User: What surface does this antibody Fv cover on its target, a carboxypeptidase regulatory-like domain-containing protein from Planctomycetaceae?

Target, possibly a single domain: MKLPHCFSTSILAGCLLLLSGCGGVSDAPTLVVVKGKVTLDGQPLETGNVLFVPIDGKGRADAGPVVKGEYELKCTAGEKRVEITSQVEADKPAADGLPDYKSRIPAKYNRATTLTATVKSSAENTIDFAVTSK

Starting Fv: VH: QVQLVQSGAEVRKPGASVKVSCKASGDTFRFAYDSWVRQAPGQGLEWMGGILLVTGIANYAQAFQGRVTITANESTSTAYMELSSLRSEDTAIYYCARLLINEYAFDYWGAGTLVTVSS VL: DIQMTQSPSTLSASIGDRVTITCRASEGIDSDLAWYQQKPGKAPKLLIYKASTLQSGAPSRFSGSGSGTDFTLTISSLQPDDFATYYCQQSYKFPFTFGGGTKLEIK

Predicted structure:
């Protein structure tokens, strides 16, 4: 019982991780996972999309599908403008003969959105959205 | 099916500007970047910049910063690229291409617009 | 800017050969890499996106692999239609940069 230092392997692994972290000189922004729930009128949004757009204009936008009221995407940390869309095929085709679509989500949650999100670089990001059809 | 239709070939003198258009047909997509990629004779592909259709915010490659302006008109489904202070090394085919955000790849390409810069 | 280095720049091969083209990013790009085929006088055509997803309508003999910095395009059995120039391209961050291209020629 004289060698409680048997976790020296853990310390060496920790030291290697620390050294790797100290040697990480990449300027590239790290993509982090964001997930959450989306409801429409209090019910899970069965299908749709969530779009995150950097408010500062300095990065790519990222998107993820909503499936059974849940979404997941990867993006950089920072402040995001958020668009939520959900479309269903309309009964009539468009004038060009292709399928036409009708939105279930009002413009105030997409093209005229005021929704925002703060994505943290080192924390789990669970961000929920509750939207209404009106 | 999206089709990207570009304006016709252009001839310019050094120091002039050129504006190339790219009209999308059959398209209601907002989650996309409309980008411009050029290819000089016998050379590779060079990304110049792109505009996020949902916001109208453009991003440019540093080599073209200050000389290129990319805009879009949503009501006509048309994107534009204007390149100023033209030089002979700007002679190239200029492609418009659409990058869909879910794929993050250029799925749709125009046929290209030849811009010739000569005295 | 993320530099994309393709190799080889030119590759000679025979019909039926297995062909491998590589692309290396100067920094990690996750899986945000696409492969394009271009024939003379034509616009590029998307083959592979997200490093390994085959584009609808692309032949199944094309496959992509890799993540992070090292990526590979493979043609399992070369066909006459495959003689073209191939480009990789990253979409991880602006500017979206292309590799220098690989010209695939008939031996």

Advisor: It covers a patch of strands and adjoining loops. The heavy chain lies over L51, V53, E83, T85 and the stretch from A61 to A63. The light chain reaches P29, L31 and K74, and both chains meet R60. Target residues have no prefix, while H: and L: mark the antibody's heavy and light chains, each numbered sequentially.

Every structure here, and every gain, loss or tie, is a computational estimate rather than a measurement. Each candidate is made from, and compared with, the best design so far, called the incumbent.

User: What does H:Y33W do in CDR-H1?

Advisor: It is predicted to destabilize the complex greatly. The tyrosine hydrogen-bonds to the backbone of A61, whereas tryptophan only grazes G59, R60 and A61. H:I101 also loses touch with L51. The larger ring probably cannot place a polar group where the hydroxyl sits.

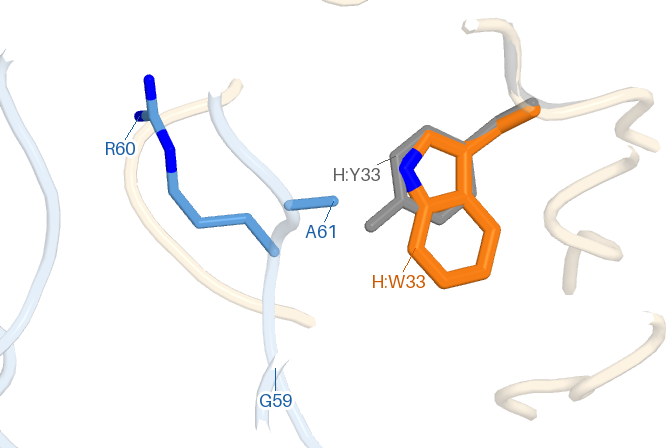
H:Y33W is shown near G59, R60 and A61, old binder overlaid on the new pose, with the old side chain gray, the new orange and target residues blue. These views use one predicted model apiece and draw its polar contacts as dashes; the description keeps to bonds found in a majority of the models.

User: And L:Y92W, in CDR-L3?

Advisor: This candidate ranks worse. Tryptophan keeps contact with P29 and L31 but drops the tyrosine's hydrogen bond to the P29 backbone. Far away, the salt bridge between H:R30 and E83 disappears too, so the cost is hard to assign to either loss.

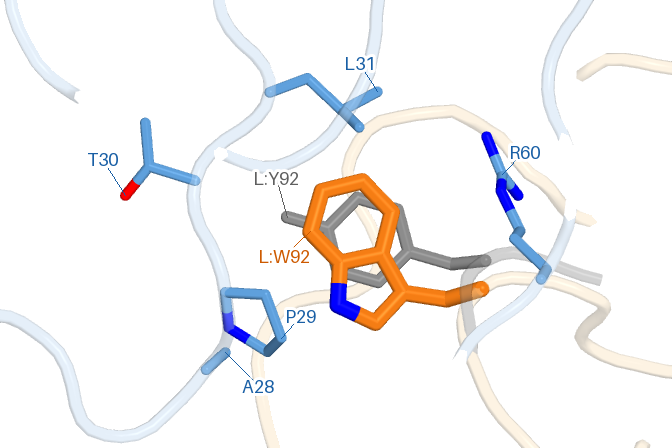
L:Y92W is shown with A28, P29, T30, L31 and R60.

User: What about H:F31W together with H:Y33S?

Advisor: The pair is far less likely to bind, by the model, and yields no reliable arrangement of the complex. In the incumbent, H:F31 rests against L51, E83 and T85, while H:Y33 bonds to A61. Tryptophan may crowd the first site and serine may fall short of the second, but their effects cannot be separated.

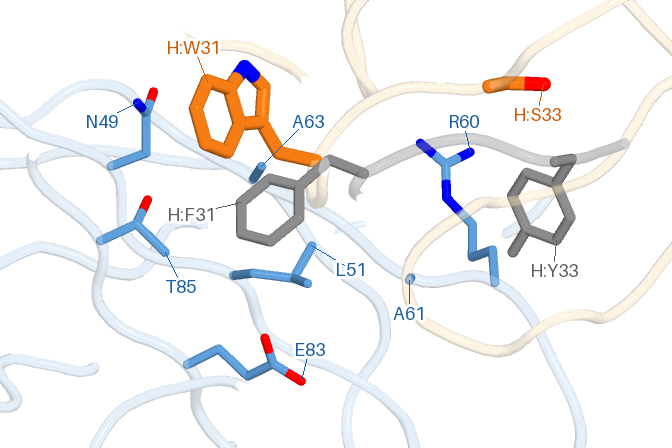
H:F31W and H:Y33S appear with L51, A61, E83, T85 and nearby residues.

User: How does H:Y33F fare?

Advisor: It ranks far worse, and its placement on the target is uncertain. Phenylalanine keeps the ring and removes only the hydroxyl. That suggests the hydrogen bond to the A61 backbone is what matters, consistent with the tryptophan and serine candidates.

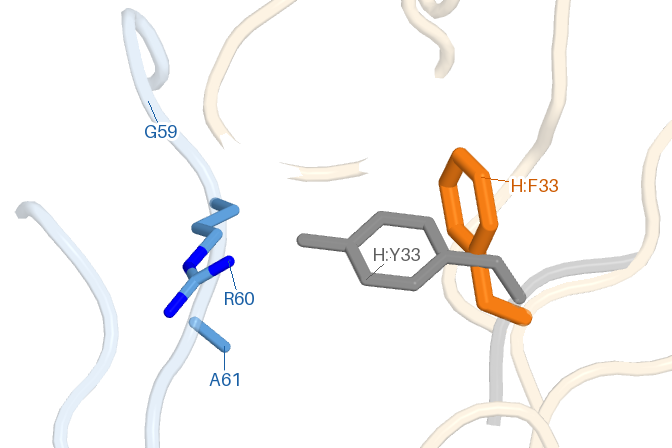
H:Y33F is overlaid on the earlier pose beside G59, R60 and A61.

User: What happens with L:S91I and L:F94H in CDR-L3?

Advisor: A much weaker binder is expected, with no trustworthy model of the interface. Beforehand, the backbone of L:S91 hydrogen-bonds to R60, and L:F94 lies against G59 and R60. A branched side chain could distort that backbone, and histidine offers a more polar ring. Either could be responsible.

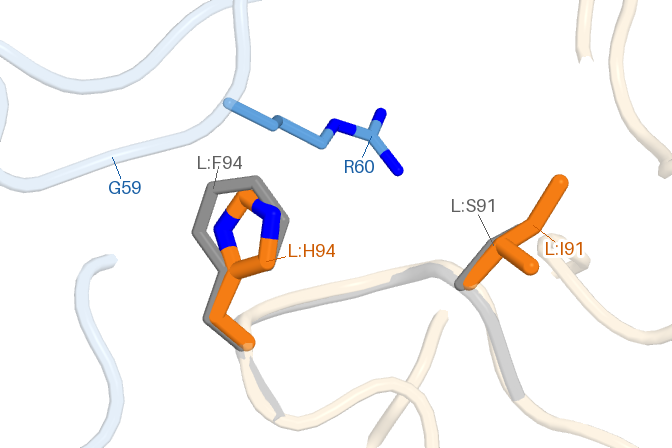
L:S91I and L:F94H are overlaid on the earlier pose near G59 and R60.

User: What about H:Y104I in CDR-H3?

Advisor: The mutation is predicted to destabilize the complex severely, leaving no dependable pose. The tyrosine lies along R60 and hydrogen-bonds to the A61 backbone. Isoleucine is shorter and has no polar tip, which probably makes it a poor partner for exposed backbone.

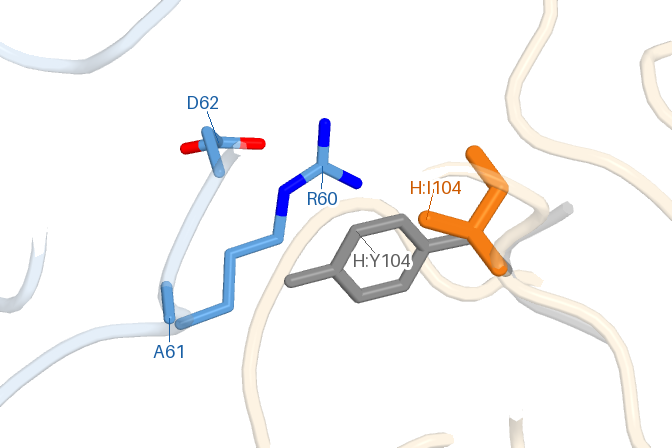
H:Y104I is overlaid on the earlier pose with R60, A61 and D62.

User: And H:L52V with H:N59E, in CDR-H2?

Advisor: Together they rank far worse, and the Fv cannot be placed with confidence. H:L52 normally contacts V53, while H:N59 just brushes G57. Valine shortens a hydrophobic side chain and glutamate adds charge at the rim, but neither is tested alone.

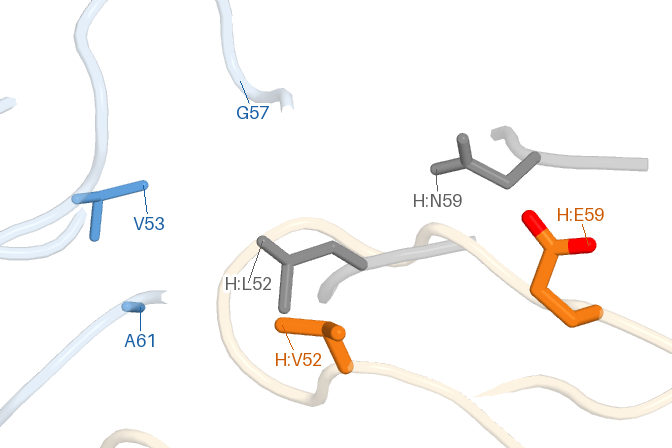
H:L52V and H:N59E appear with V53, G57 and A61.

User: What does the charge reversal L:D30R do in CDR-L1?

Advisor: By the model, this candidate is less likely to bind. The aspartate's salt bridge with K74 is gone, and the arginine settles against L31, near the similarly charged R60. The pose moves, and L:Y92 loses its hold on L31 and the P29 backbone. This basic patch appears to suit an acid.

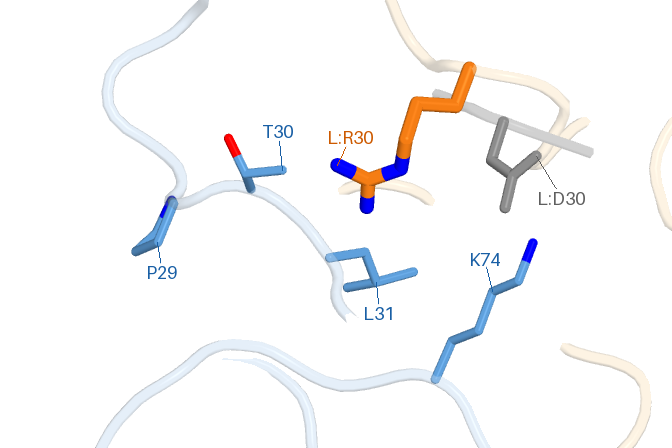
L:D30R is shown with P29, T30, L31 and K74.

User: How about H:Y104H plus L:D32G?

Advisor: They are expected to make a far weaker binder, with no credible docked structure. Both positions meet R60, H:Y104 by lying against it and L:D32 through a salt bridge. Glycine removes that charge, and histidine may not reach the A61 backbone, though the share of each is unknown.

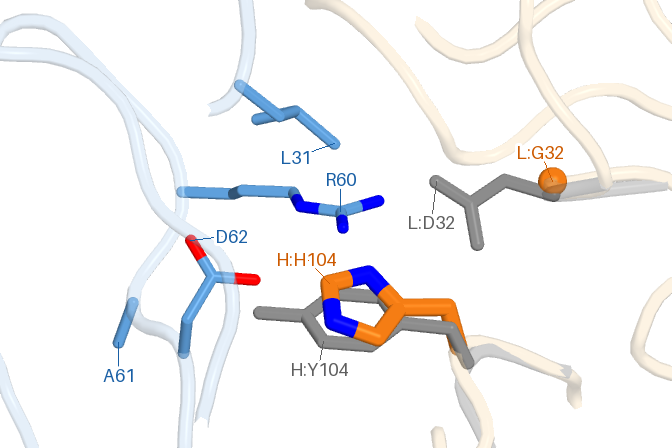
H:Y104H and L:D32G are overlaid on the earlier pose near L31, R60, A61 and D62.

User: What comes of H:R30N with L:F94L?

Advisor: The combination ranks worse. Leucine still covers G59 and R60, but asparagine finds no lasting partner, giving up the arginine's salt bridge with E83 and its contact with R111. H:F31 picks up V50, while H:I101 leaves L51. The contacts point toward the lost arginine, although the paired mutations prevent a firm verdict.

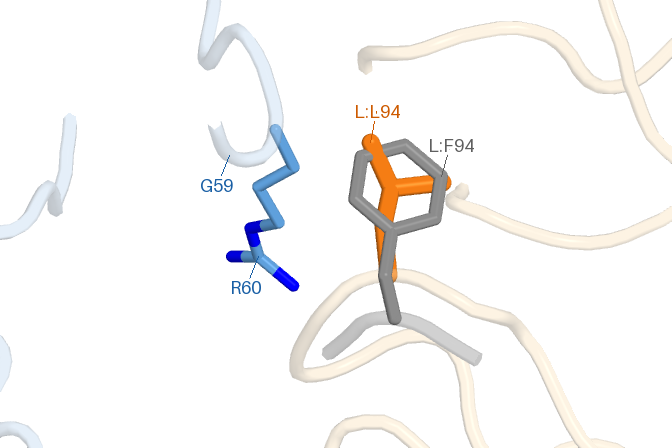
L:F94L is shown beside G59 and R60.

User: And L:D32N alone?

Advisor: It is predicted to destabilize the complex sharply, and no convincing pose emerges. Asparagine is nearly the shape of aspartate but is neutral, so it cannot form the salt bridge with R60. The charge itself seems necessary, which would also fit the glycine candidate.

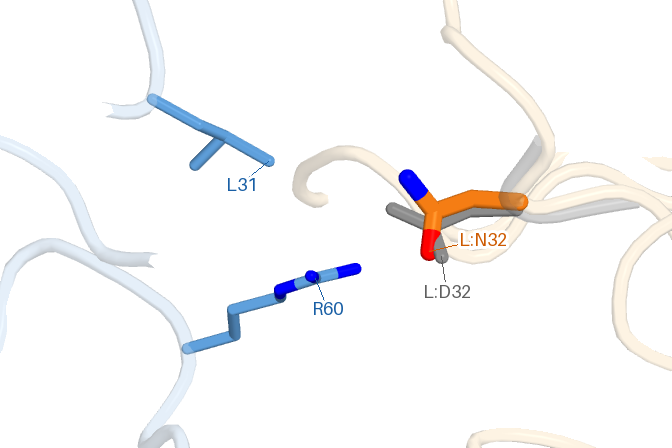
L:D32N is overlaid on the earlier pose with L31 and R60.

User: What does H:I101L change in CDR-H3?

Advisor: The ranking is about the same, so the incumbent stays. Leucine keeps the isoleucine's contacts with A61, D62 and A63 but misses L51. Either hydrophobic shape apparently covers this strand adequately.

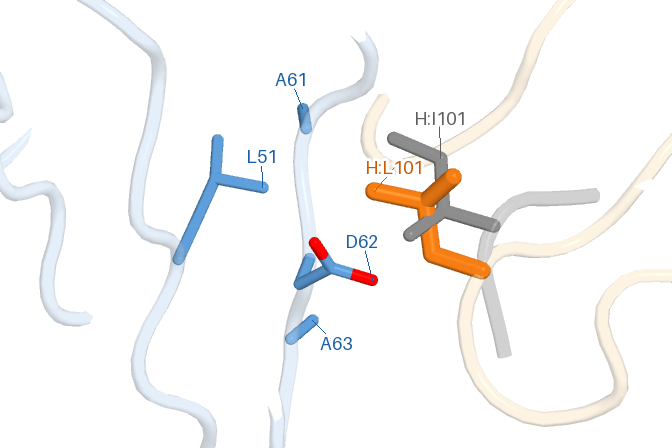
H:I101L appears with L51, A61, D62 and A63.

User: What about H:F31M and H:L52M together?

Advisor: This candidate is roughly as likely to bind as the incumbent, by the model, and does not replace it. The Fv shifts: H:M31 trades L51, E83 and T85 for N49, and H:M52 leaves V53 to skim R60 and A61. H:V54 picks up V53, and H:R30 nears the like charge of R81. The hydrogen bonds from H:Y33 and L:S91 vanish, as does the L:D30 salt bridge. These contacts do not explain the tie.

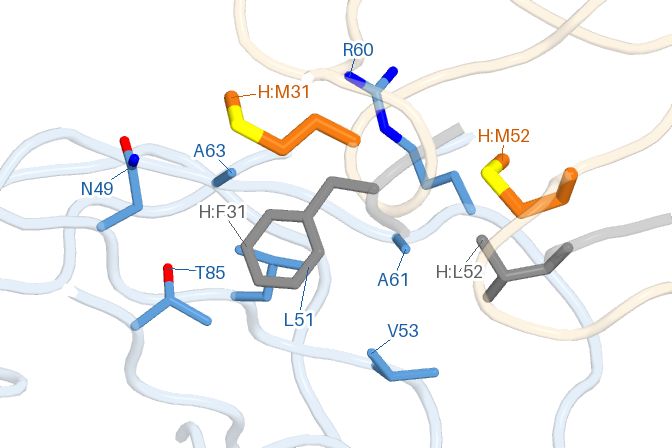
H:F31M and H:L52M appear with N49, L51, V53, R60, A61 and nearby residues.

User: How does H:V54A do in CDR-H2?

Advisor: It ranks better and becomes the incumbent. Valine presses against L51 and E83, whereas alanine only lightly touches them and R81. Elsewhere, H:Y104 gains D62 and H:I101 loses L51. Removing a purely hydrophobic branch from beside charged residues may help, but the contacts offer no clear explanation.

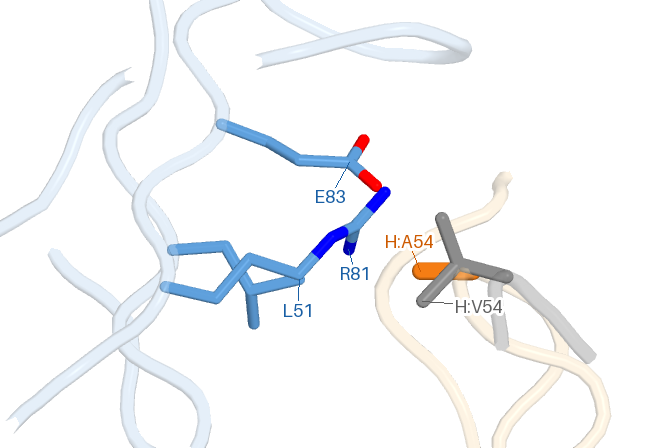
H:V54A is shown with L51, R81 and E83.

User: And L:Y92I with L:K93A?

Advisor: The pair is predicted to stabilize the complex, and both mutations are carried forward. Isoleucine keeps P29 and L31 but loses A28 and the hydrogen bond to the P29 backbone. Alanine only grazes D27 and P29, where lysine leaned on A28 and P29. Meanwhile, the L:D1 backbone gains a hydrogen bond to D27, and L:I2 meets D27 and A28.

Smaller side chains may let this target loop approach the light chain's N-terminus, though neither mutation earns the credit alone. The lost hydrogen bond looks dispensable, so its absence alone is unlikely to explain L:Y92W.

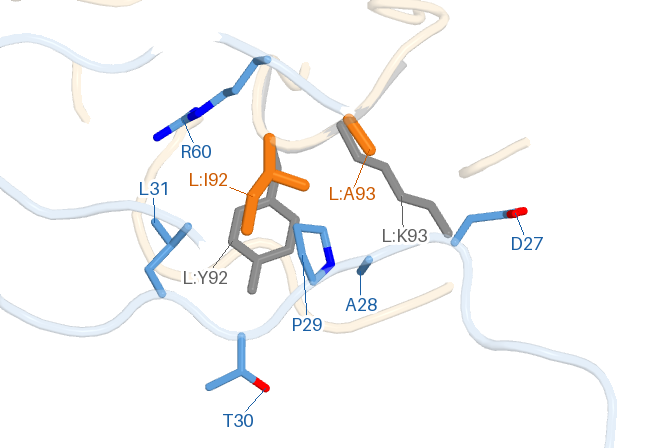
L:Y92I and L:K93A appear with D27, A28, P29, L31 and nearby residues.

User: What does H:A54T do?

Advisor: It is expected to be about as strong a binder, so alanine stays. Threonine makes fuller contact with L51 and E83 and hydrogen-bonds to E83. However, H:R30 loses its salt bridge with E83 and its contact with R111. The gain and loss plausibly cancel.

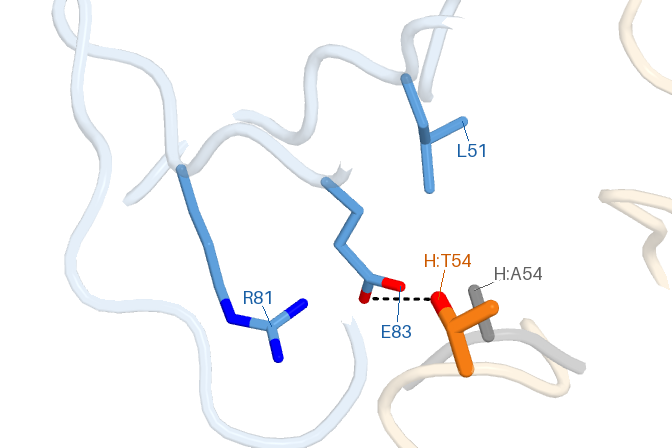
H:A54T is shown with L51, R81 and E83.

User: And H:Y104Q?

Advisor: It is more likely to bind, by the model, and becomes the incumbent. Glutamine preserves the R60 contact and the hydrogen bond to the A61 backbone, and adds a hydrogen bond to D62, which tyrosine merely touches. H:Y33 and H:L52 now nestle against A61, and H:I101 regains L51. Set beside isoleucine, this suggests that polar reach matters more here than an aromatic ring.

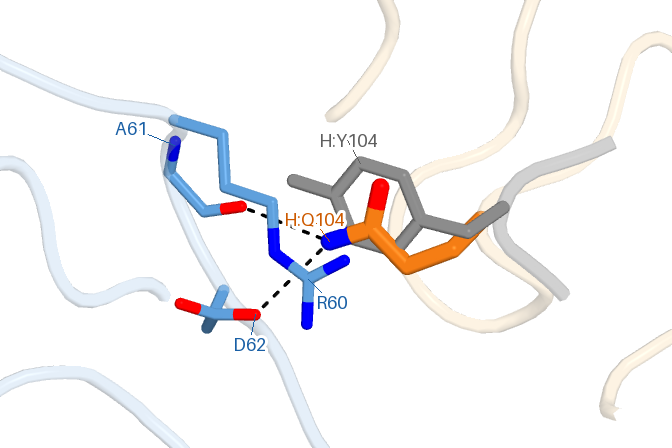
H:Y104Q appears with R60, A61 and D62.

User: Which design is best overall?

Advisor: The one carrying H:V54A, H:Y104Q, L:Y92I and L:K93A. It ranks far better than the start and has a confidently predicted interface.

Final Fv: VH: QVQLVQSGAEVRKPGASVKVSCKASGDTFRFAYDSWVRQAPGQGLEWMGGILLATGIANYAQAFQGRVTITANESTSTAYMELSSLRSEDTAIYYCARLLINEQAFDYWGAGTLVTVSS VL: DIQMTQSPSTLSASIGDRVTITCRASEGIDSDLAWYQQKPGKAPKLLIYKASTLQSGAPSRFSGSGSGTDFTLTISSLQPDDFATYYCQQSIAFPFTFGGGTKLEIK

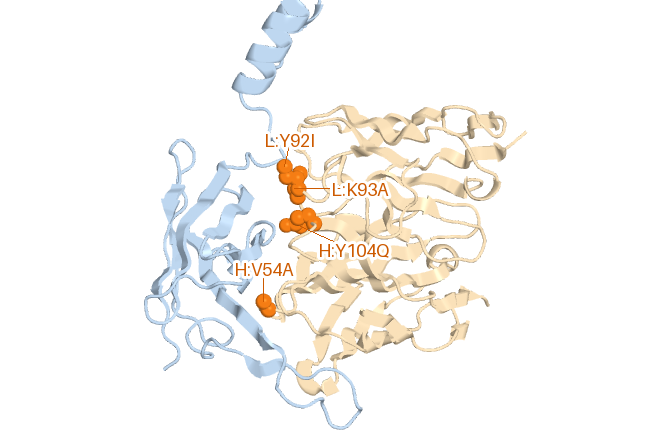
The final complex has the target in pale blue, the binder in pale orange and the changed side chains as orange spheres.

User: What does this target want from a binder?

Advisor: The predictions favor precise polar partners around R60, A61 and D62: an acid at L:D32 for R60, the H:Y33 hydroxyl for the A61 backbone, and a long polar side chain such as H:Q104 for A61 and D62. The L:S91 backbone and the hydrophobic L:F94 complete the hold on R60.

Around that core, they favor opposite charges, with L:D30 facing K74 and, less certainly, H:R30 facing E83. Hydrophobic side chains at H:F31, H:L52 and H:I101 cover the strands and tolerate some substitution. Alanine or threonine suits H:54, and the compact pair L:I92 and L:A93 suits the loop around P29.

They argue against neutralizing L:D32, replacing H:Y33, putting a purely hydrophobic residue at H:104, adding positive charge at L:30 or enlarging L:92 to tryptophan.